Engineer: The target is UPF0304 protein YPDSF_1971 from Yersinia pestis: MDMTNAQRLILSNQYKMMTMLDPENAERYRRQQTIVERGFGLQMRELDRDFGEMSEDTCRTIINIMEMHHALQVSWGNLKEKQDLDERRISFLGFDAATESRYLSYVRFMVNTEGRYTHFDSGTHGFNSQTPMWDKYQRMLAIWQSCPRQYHLSAVEISQIINA

The starting minibinder is: MSERLRRKILRVVERMAYLALYHGDDDLLSFSQSFLRAFQYAKRHDDDGPIRRALDEFNERFQ

Co-folded model of the target and the binder:
Amino acid sequence: MDMTNAQRLILSNQYKMMTMLDPENAERYRRQQTIVERGFGLQMRELDRDFGEMSEDTCRTIINIMEMHHALQVSWGNLKEKQDLDERRISFLGFDAATESRYLSYVRFMVNTEGRYTHFDSGTHGFNSQTPMWDKYQRMLAIWQSCPRQYHLSAVEISQIINA
Amino acid sequence: MSERLRRKILRVVERMAYLALYHGDDDLLSFSQSFLRAFQYAKRHDDDGPIRRALDEFNERFQ
């Protein structure tokens, strides 16, 4: 990615502000700030991870994925018999920081900035699942969206969704 | 700074980064520098006036 000096200075300013607005990720923002200020060409391709445009459809899909996990948790809590469904199996694992960084960034924005889904346990790695999840979540959504009572799921329906 | 104001600021910060990648020019650079100064002023002096004006200016000029 070839950038003008104006583009690099603008991005440096944005990373500086993001460090203060989102301190959980401050070390990453400071690293990215150094990269754009010094123009390290190999590392410059990481910028798409932080600032690339996400389509409205992608944002809605991520919101639906998070909403599905909320529905799983509510439904699981309401089950009279939980059988072999462990609470950990219905938790939202997030997205892989290495290959799905844009999706992960949107999740963190929704939780930390928008204050939505704050009851989700981010774990030690802040919703970094450490394995790609997009395709699995799409399969889960397909089943969940076909359920007649999406927030009152049976144990069988929950099992079908989490095993998709 | 209120959580509502912080979210507004962050959305503009992210939008300017996107604009810089595809449409970055000297007008956007000048604005981003004044926006940063307004943000730093708000944190340093606990006075949100300049940053609120900068948010309004962004919406007028770059929306």

Analyst: All structures and binding outcomes here are predicted, not measured.

Engineer: Does the binder do better or worse with threonine in place of Val13 and phenylalanine in place of Leu36?

Analyst: Neither; predicted binding is about the same, so the starting design stays. Val13 lies against target Gln14, Met17 and Met18, and Leu36 against target Asn13, Lys16 and Met17. The new design can't be placed reliably, so its contacts are unknown.

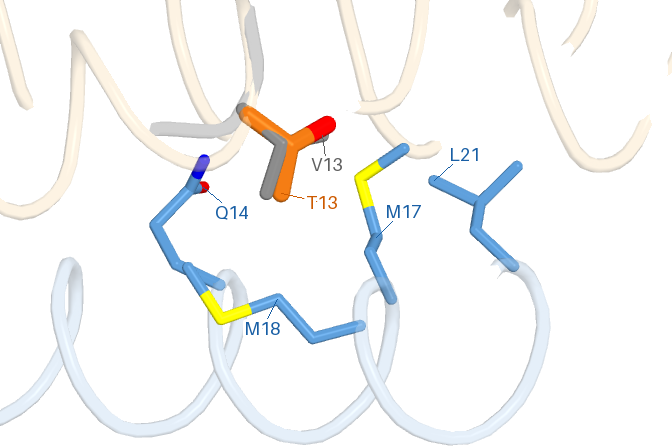
Threonine (orange) in place of Val13 (gray), with target Gln14, Met17, Met18 and Leu21 (blue). Dashes in these pictures mark polar contacts in a single prediction; the text goes by what most predictions agree on, which may be fewer bonds.

Engineer: Is binding tighter or looser with phenylalanine in place of Arg11 and serine in place of Gly24?

Analyst: Looser, by prediction, so neither stays. Arg11 has no stable target contact, and the loop residue Gly24 grazes target Gln7 and Ile10. The new pose is too uncertain to explain the loss.

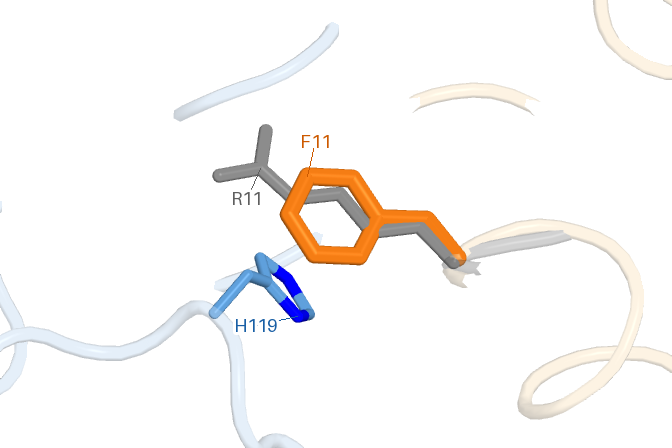
Phenylalanine in place of Arg11, with target His119 and the old binder overlaid on the new pose.

Engineer: What happens to affinity with leucine in place of Met16 and isoleucine in place of Ala17?

Analyst: Predicted affinity rises slightly, making this the best design so far. On the binder's first helix, Leu16 still meets target Gln14, while Ile17 adds target Leu11 to alanine's Gln14 and Phe51. The larger side chain may fill hydrophobic space, though binder Val13 loses its backbone hydrogen bond to target Gln14.

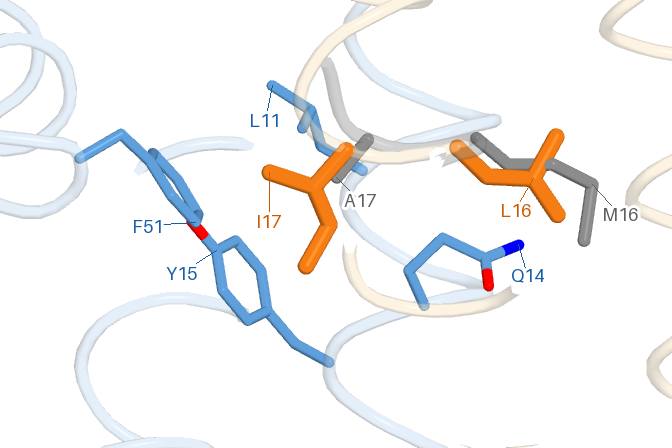
Isoleucine in place of Ala17 and leucine in place of Met16, with target Leu11, Gln14, Tyr15 and Phe51.

Engineer: What if we go with lysine in place of Leu10 and phenylalanine in place of Leu21?

Analyst: Predicted binding improves, and both carry forward. Lys10 keeps target Met18 and adds target Leu21 and Asp22. Phe21 retains leucine's contacts with target Gln7 and Phe51 and also reaches Met3, Leu11, Leu47 and Asp48. The ring plausibly fills a largely hydrophobic pocket, though either swap could contribute.

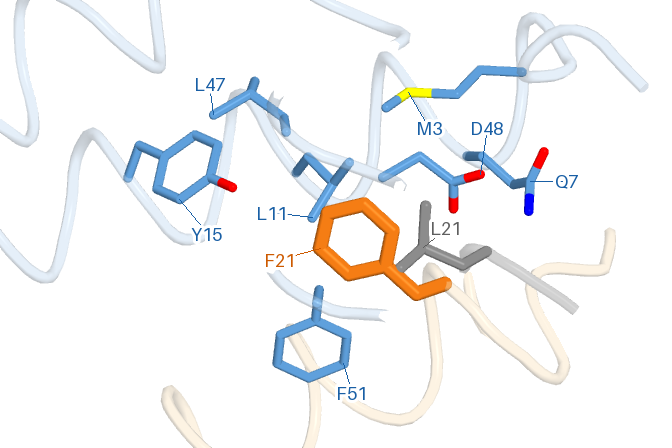
Phenylalanine in place of Leu21, with target Met3, Leu11, Leu47, Asp48 and Phe51.

Engineer: Better or worse with valine in place of Ile9 and threonine in place of Asp25?

Analyst: Slightly worse in the prediction, so neither is kept. Val9 meets target Leu21 as isoleucine does, and position 25 stays marginal. Elsewhere some contacts form, but binder Phe21 loses its backbone hydrogen bond to target Gln7. No single cause stands out.

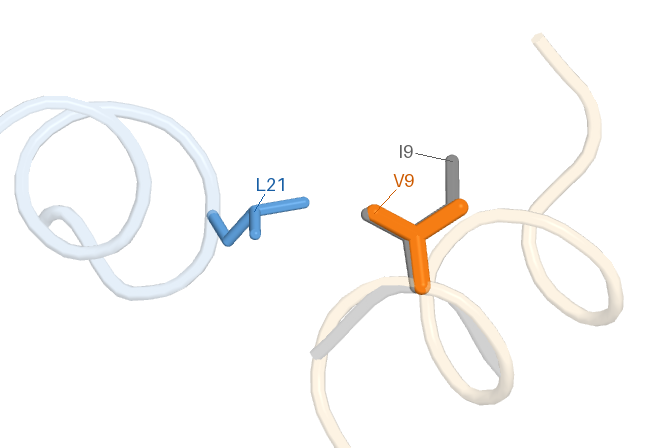
Valine in place of Ile9, with target Leu21 and the old binder overlaid on the new pose.

Engineer: Tighter or looser with arginine in place of Tyr22 and glutamine in place of Ser32?

Analyst: Neither; it is expected to bind about as well, and isn't adopted. Arg22 trades contact with target Phe51 for a salt bridge to Asp48, and Gln32 adds a hydrogen bond to target Gln14. Binder Phe21 also loses target Phe51, perhaps offsetting those gains.

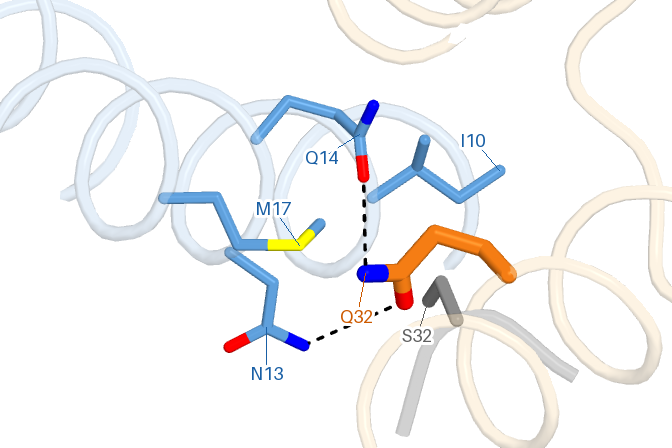
Glutamine in place of Ser32, with target Ile10, Asn13, Gln14 and Met17.

Engineer: How does affinity respond to glutamine in place of Leu16 and phenylalanine in place of Leu29?

Analyst: Computed affinity falls, so both leucines stay. Gln16 gains a hydrogen bond to target Gln14, while Phe29 covers the same target Ala6, Leu9 and Ile10 as leucine. The cost may lie with binder Phe21, which loses target Leu47 and its bond to Gln7.

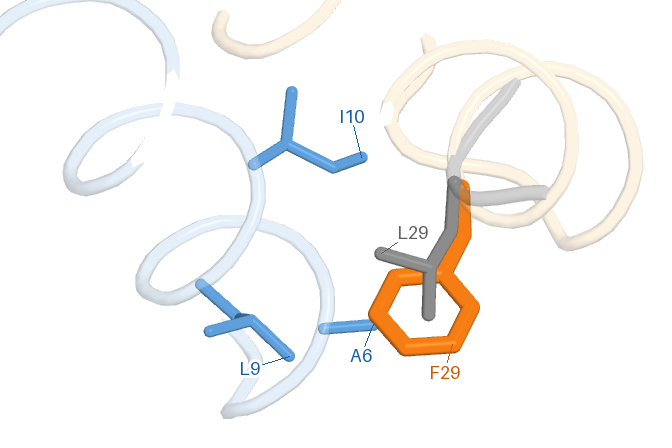
Phenylalanine in place of Leu29, with target Ala6, Leu9 and Ile10 and the old binder overlaid on the new pose.

Engineer: What happens with leucine in place of Gly24 and valine in place of Lys43?

Analyst: Modelled binding gets weaker, and both are dropped. Gly24 skims target Thr4, Ala6, Gln7 and Ile10, and Lys43 rests on target Met20. No dependable pose emerges. Both designs replacing Gly24 suffer, so the loop may need glycine's flexibility, but neither isolates it.

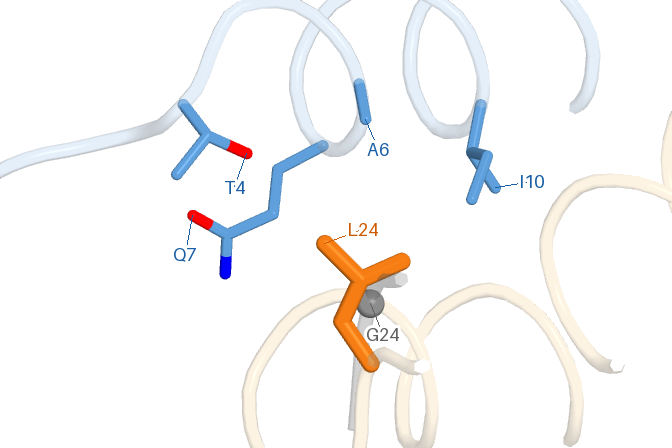
Leucine in place of Gly24, with target Thr4, Ala6, Gln7 and Ile10.

Engineer: Better or worse with lysine in place of Tyr22 and glutamate in place of Gly49?

Analyst: Better; predicted binding improves, giving the best design so far. The contacts don't explain it. Tyr22 leans on target Phe51, whereas Lys22 only brushes that area, and Glu49 has no lasting target contact. Glutamate might stabilize the binder's third helix, since it favors helices more than glycine does.

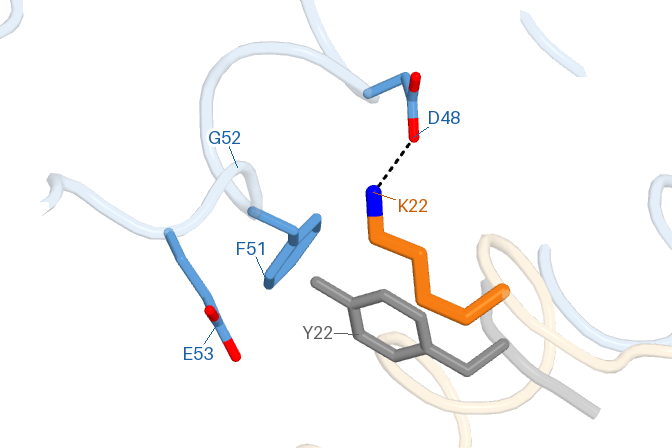
Lysine in place of Tyr22, with target Asp48, Phe51, Gly52 and Glu53.

Engineer: Tighter or looser with arginine in place of Ile17 and isoleucine in place of Leu36?

Analyst: Far looser, as modelled, so neither stays. Arg17 bonds to target Tyr15, Leu47 and Asp50, but puts a charge against Leu11 and Phe51, where shedding its water probably costs more than those bonds repay. Ile36 shifts from target Asn13 toward Lys16 and Met20, and binder Lys10 loses a salt bridge to target Asp22.

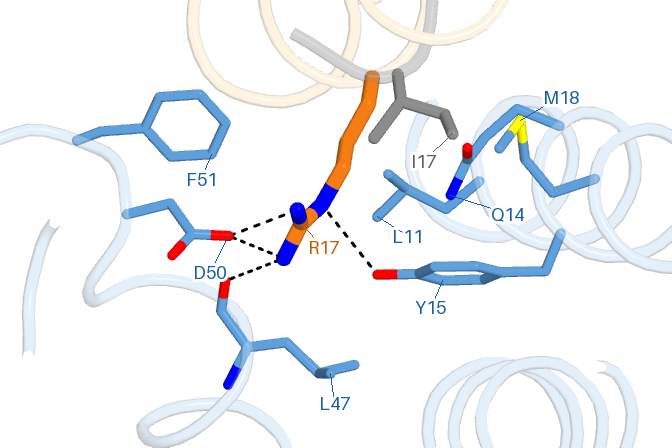
Arginine in place of Ile17, with target Leu11, Tyr15, Leu47, Asp50 and Phe51.

Engineer: What happens to affinity with aspartate in place of Ser32 and arginine in place of Glu60?

Analyst: Predicted affinity falls, and the pair is set aside. Asp32 keeps serine's contact with target Ile10 and adds hydrogen bonds to Asn13 and Gln14. Position 60 stays off the interface. Binder Lys10 again loses its salt bridge, which may contribute.

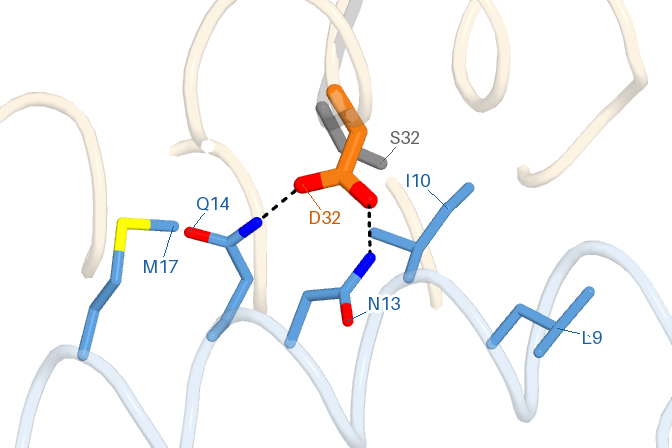
Aspartate in place of Ser32, with target Ile10, Asn13 and Gln14.

Engineer: What if we use leucine in place of Phe21 and arginine in place of Lys22?

Analyst: Computed binding gets far weaker, so both are rejected. Of the ring's target partners, leucine keeps only Leu11 and Phe51. Arg22 forms salt bridges to target Asp48 and Glu53, apparently too little to offset the emptier pocket and the loss of binder Lys10's salt bridge.

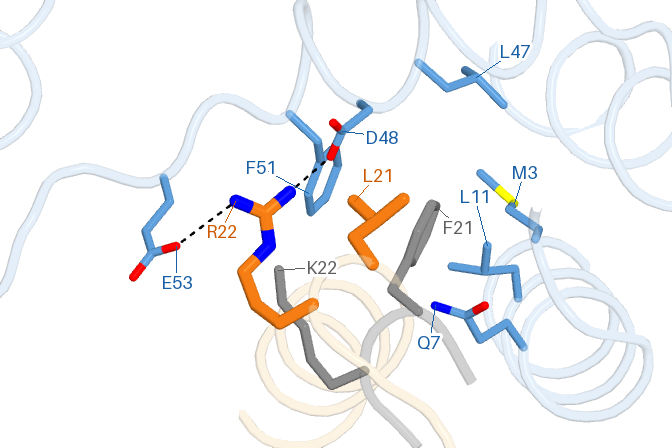
Leucine in place of Phe21 and arginine in place of Lys22, with target Leu11, Asp48, Phe51 and Glu53.

Engineer: Better or worse with threonine in place of Asp25 and aspartate in place of Ser32?

Analyst: Slightly better by prediction, and both carry forward. On the binder's second helix, Thr25 settles against target Ala6, Gln7 and Ile10, a patch aspartate hardly reaches. Asp32 adds hydrogen bonds to target Asn13 and Gln14. Each swap also appears in an earlier losing design, so the accompanying changes seem to matter.

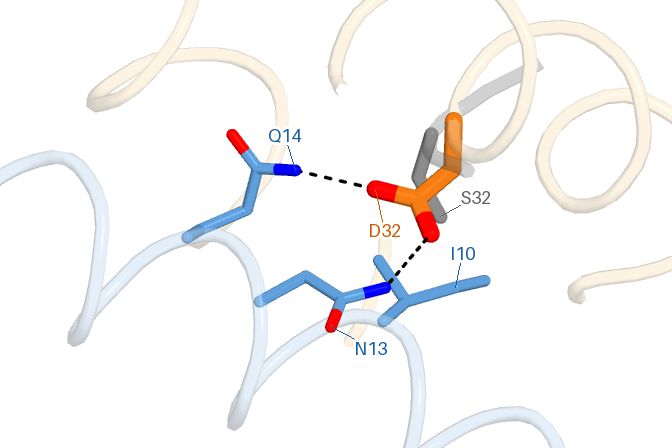
Aspartate in place of Ser32, with target Ile10, Asn13 and Gln14.

Engineer: Tighter or looser with alanine in place of Arg6 and tyrosine in place of Thr25?

Analyst: Looser in the prediction, so neither is kept. Alanine can't make arginine's hydrogen bond to the backbone of target Leu21. Tyr25 gives up threonine's target contacts, perhaps because the ring is too large to sit there.

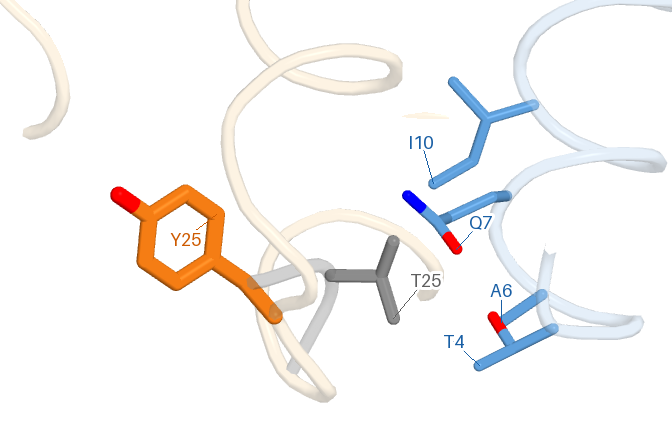
Tyrosine in place of Thr25, with target Thr4, Ala6, Gln7 and Ile10.

Engineer: How does affinity change with aspartate in place of Lys8 and leucine in place of Lys43?

Analyst: Modelled affinity rises slightly, making this the best design so far. The contacts offer no reason: position 8 stays off the interface, Leu43 touches target Met20 less than lysine does, and binder Arg6 loses its hydrogen bond.

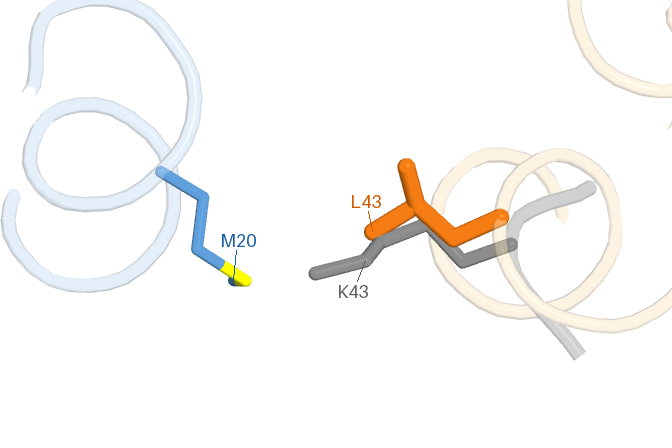
Leucine in place of Lys43, with target Met20.

Engineer: What happens with tyrosine in place of Lys10 and leucine in place of Asp32?

Analyst: Predicted binding gets far weaker, and both are discarded. The pose is unreliable, but tyrosine can't reproduce Lys10's salt bridge to target Asp22, nor leucine Asp32's hydrogen bonds to target Asn13 and Gln14. Either loss could matter.

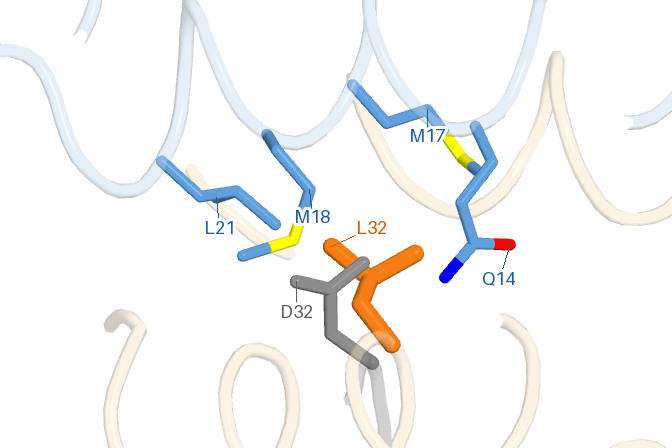
Leucine in place of Asp32, with target Gln14, Met17, Met18 and Leu21 and the old binder overlaid on the new pose.

Engineer: Better or worse with leucine in place of Phe21 and lysine in place of Arg44?

Analyst: Far worse; computed binding drops, so neither stays. Position 44 has no stable target contact either way. Leucine holds only target Leu11 and Asp48, losing Met1, Met3, Leu47 and Phe51, and binder Ile17 loses packing too. Both designs removing the ring fall sharply, which suggests it anchors this site.

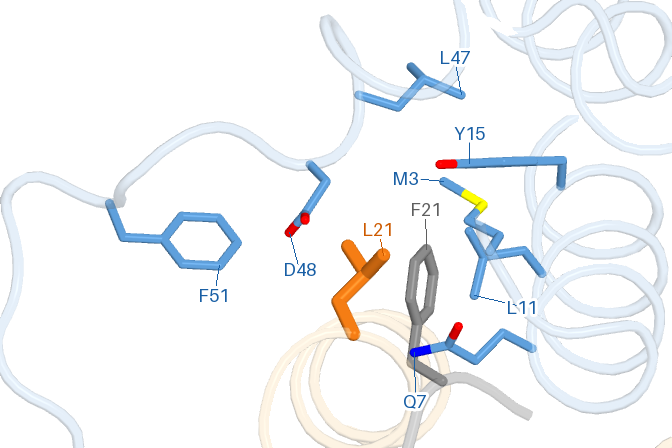
Leucine in place of Phe21, with target Met3, Leu11, Leu47, Asp48 and Phe51.

Engineer: Tighter or looser with serine in place of Thr25 and phenylalanine in place of Leu36?

Analyst: Neither; it is predicted to bind about as well, and isn't adopted. Ser25, lacking threonine's methyl group, only grazes target Ile10, while Phe36 adds target Lys16 to Asn13 and Met17. The effects may cancel.

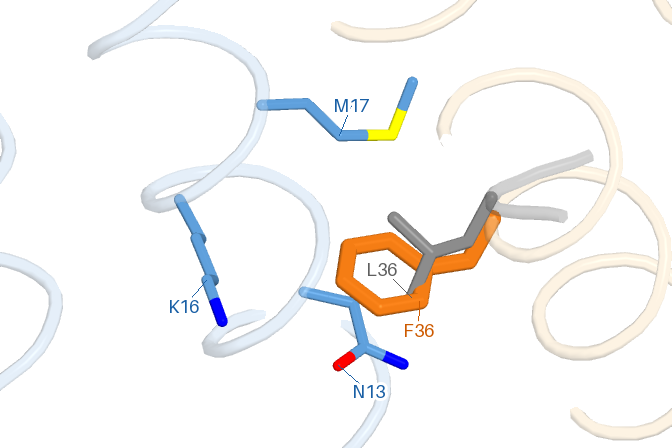
Phenylalanine in place of Leu36, with target Asn13, Lys16 and Met17.

Engineer: Which design is best overall?

Analyst: The one carrying Asp8, Lys10, Leu16, Ile17, Phe21, Lys22, Thr25, Asp32, Leu43 and Glu49. It is predicted to bind far better than the start, with moderate confidence in its interface: MSERLRRDIKRVVERLIYLAFKHGTDDLLSFDQSFLRAFQYALRHDDDEPIRRALDEFNERFQ

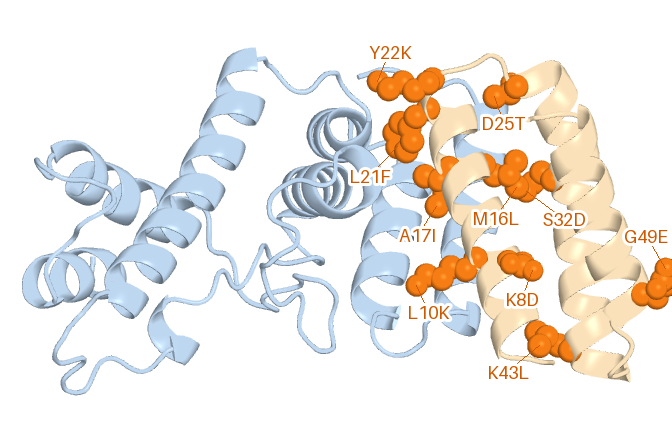
The final complex, with the target pale blue, the binder pale orange and side chains that differ from the start as orange spheres.

Engineer: What does this target want from a binder?

Analyst: The predictions favor a hydrophobic center: an aromatic ring at binder position 21 among target Met3, Leu11, Leu47 and Phe51, with isoleucine beside it at 17. Binder Ile9, Val13, Phe35, Leu36 and Phe39 cover the target's surface around Met17 and Leu21, while binder Thr25, Leu28 and Leu29 surround target Ile10.

Around that, they favor polar partners: binder Lys10 for target Asp22, binder Asp32 for target Asn13 and Gln14, and binder Lys22, which pairs with target Asp48 in the final model.

They disfavor designs that shrink binder Phe21 to leucine, put arginine at 17 or tyrosine at 25, replace Gly24, or remove the charges at 10 and 32 together. Extra salt bridges don't appear to make up for lost hydrophobic packing. Because the swaps come in pairs, each preference at a single position remains an inference.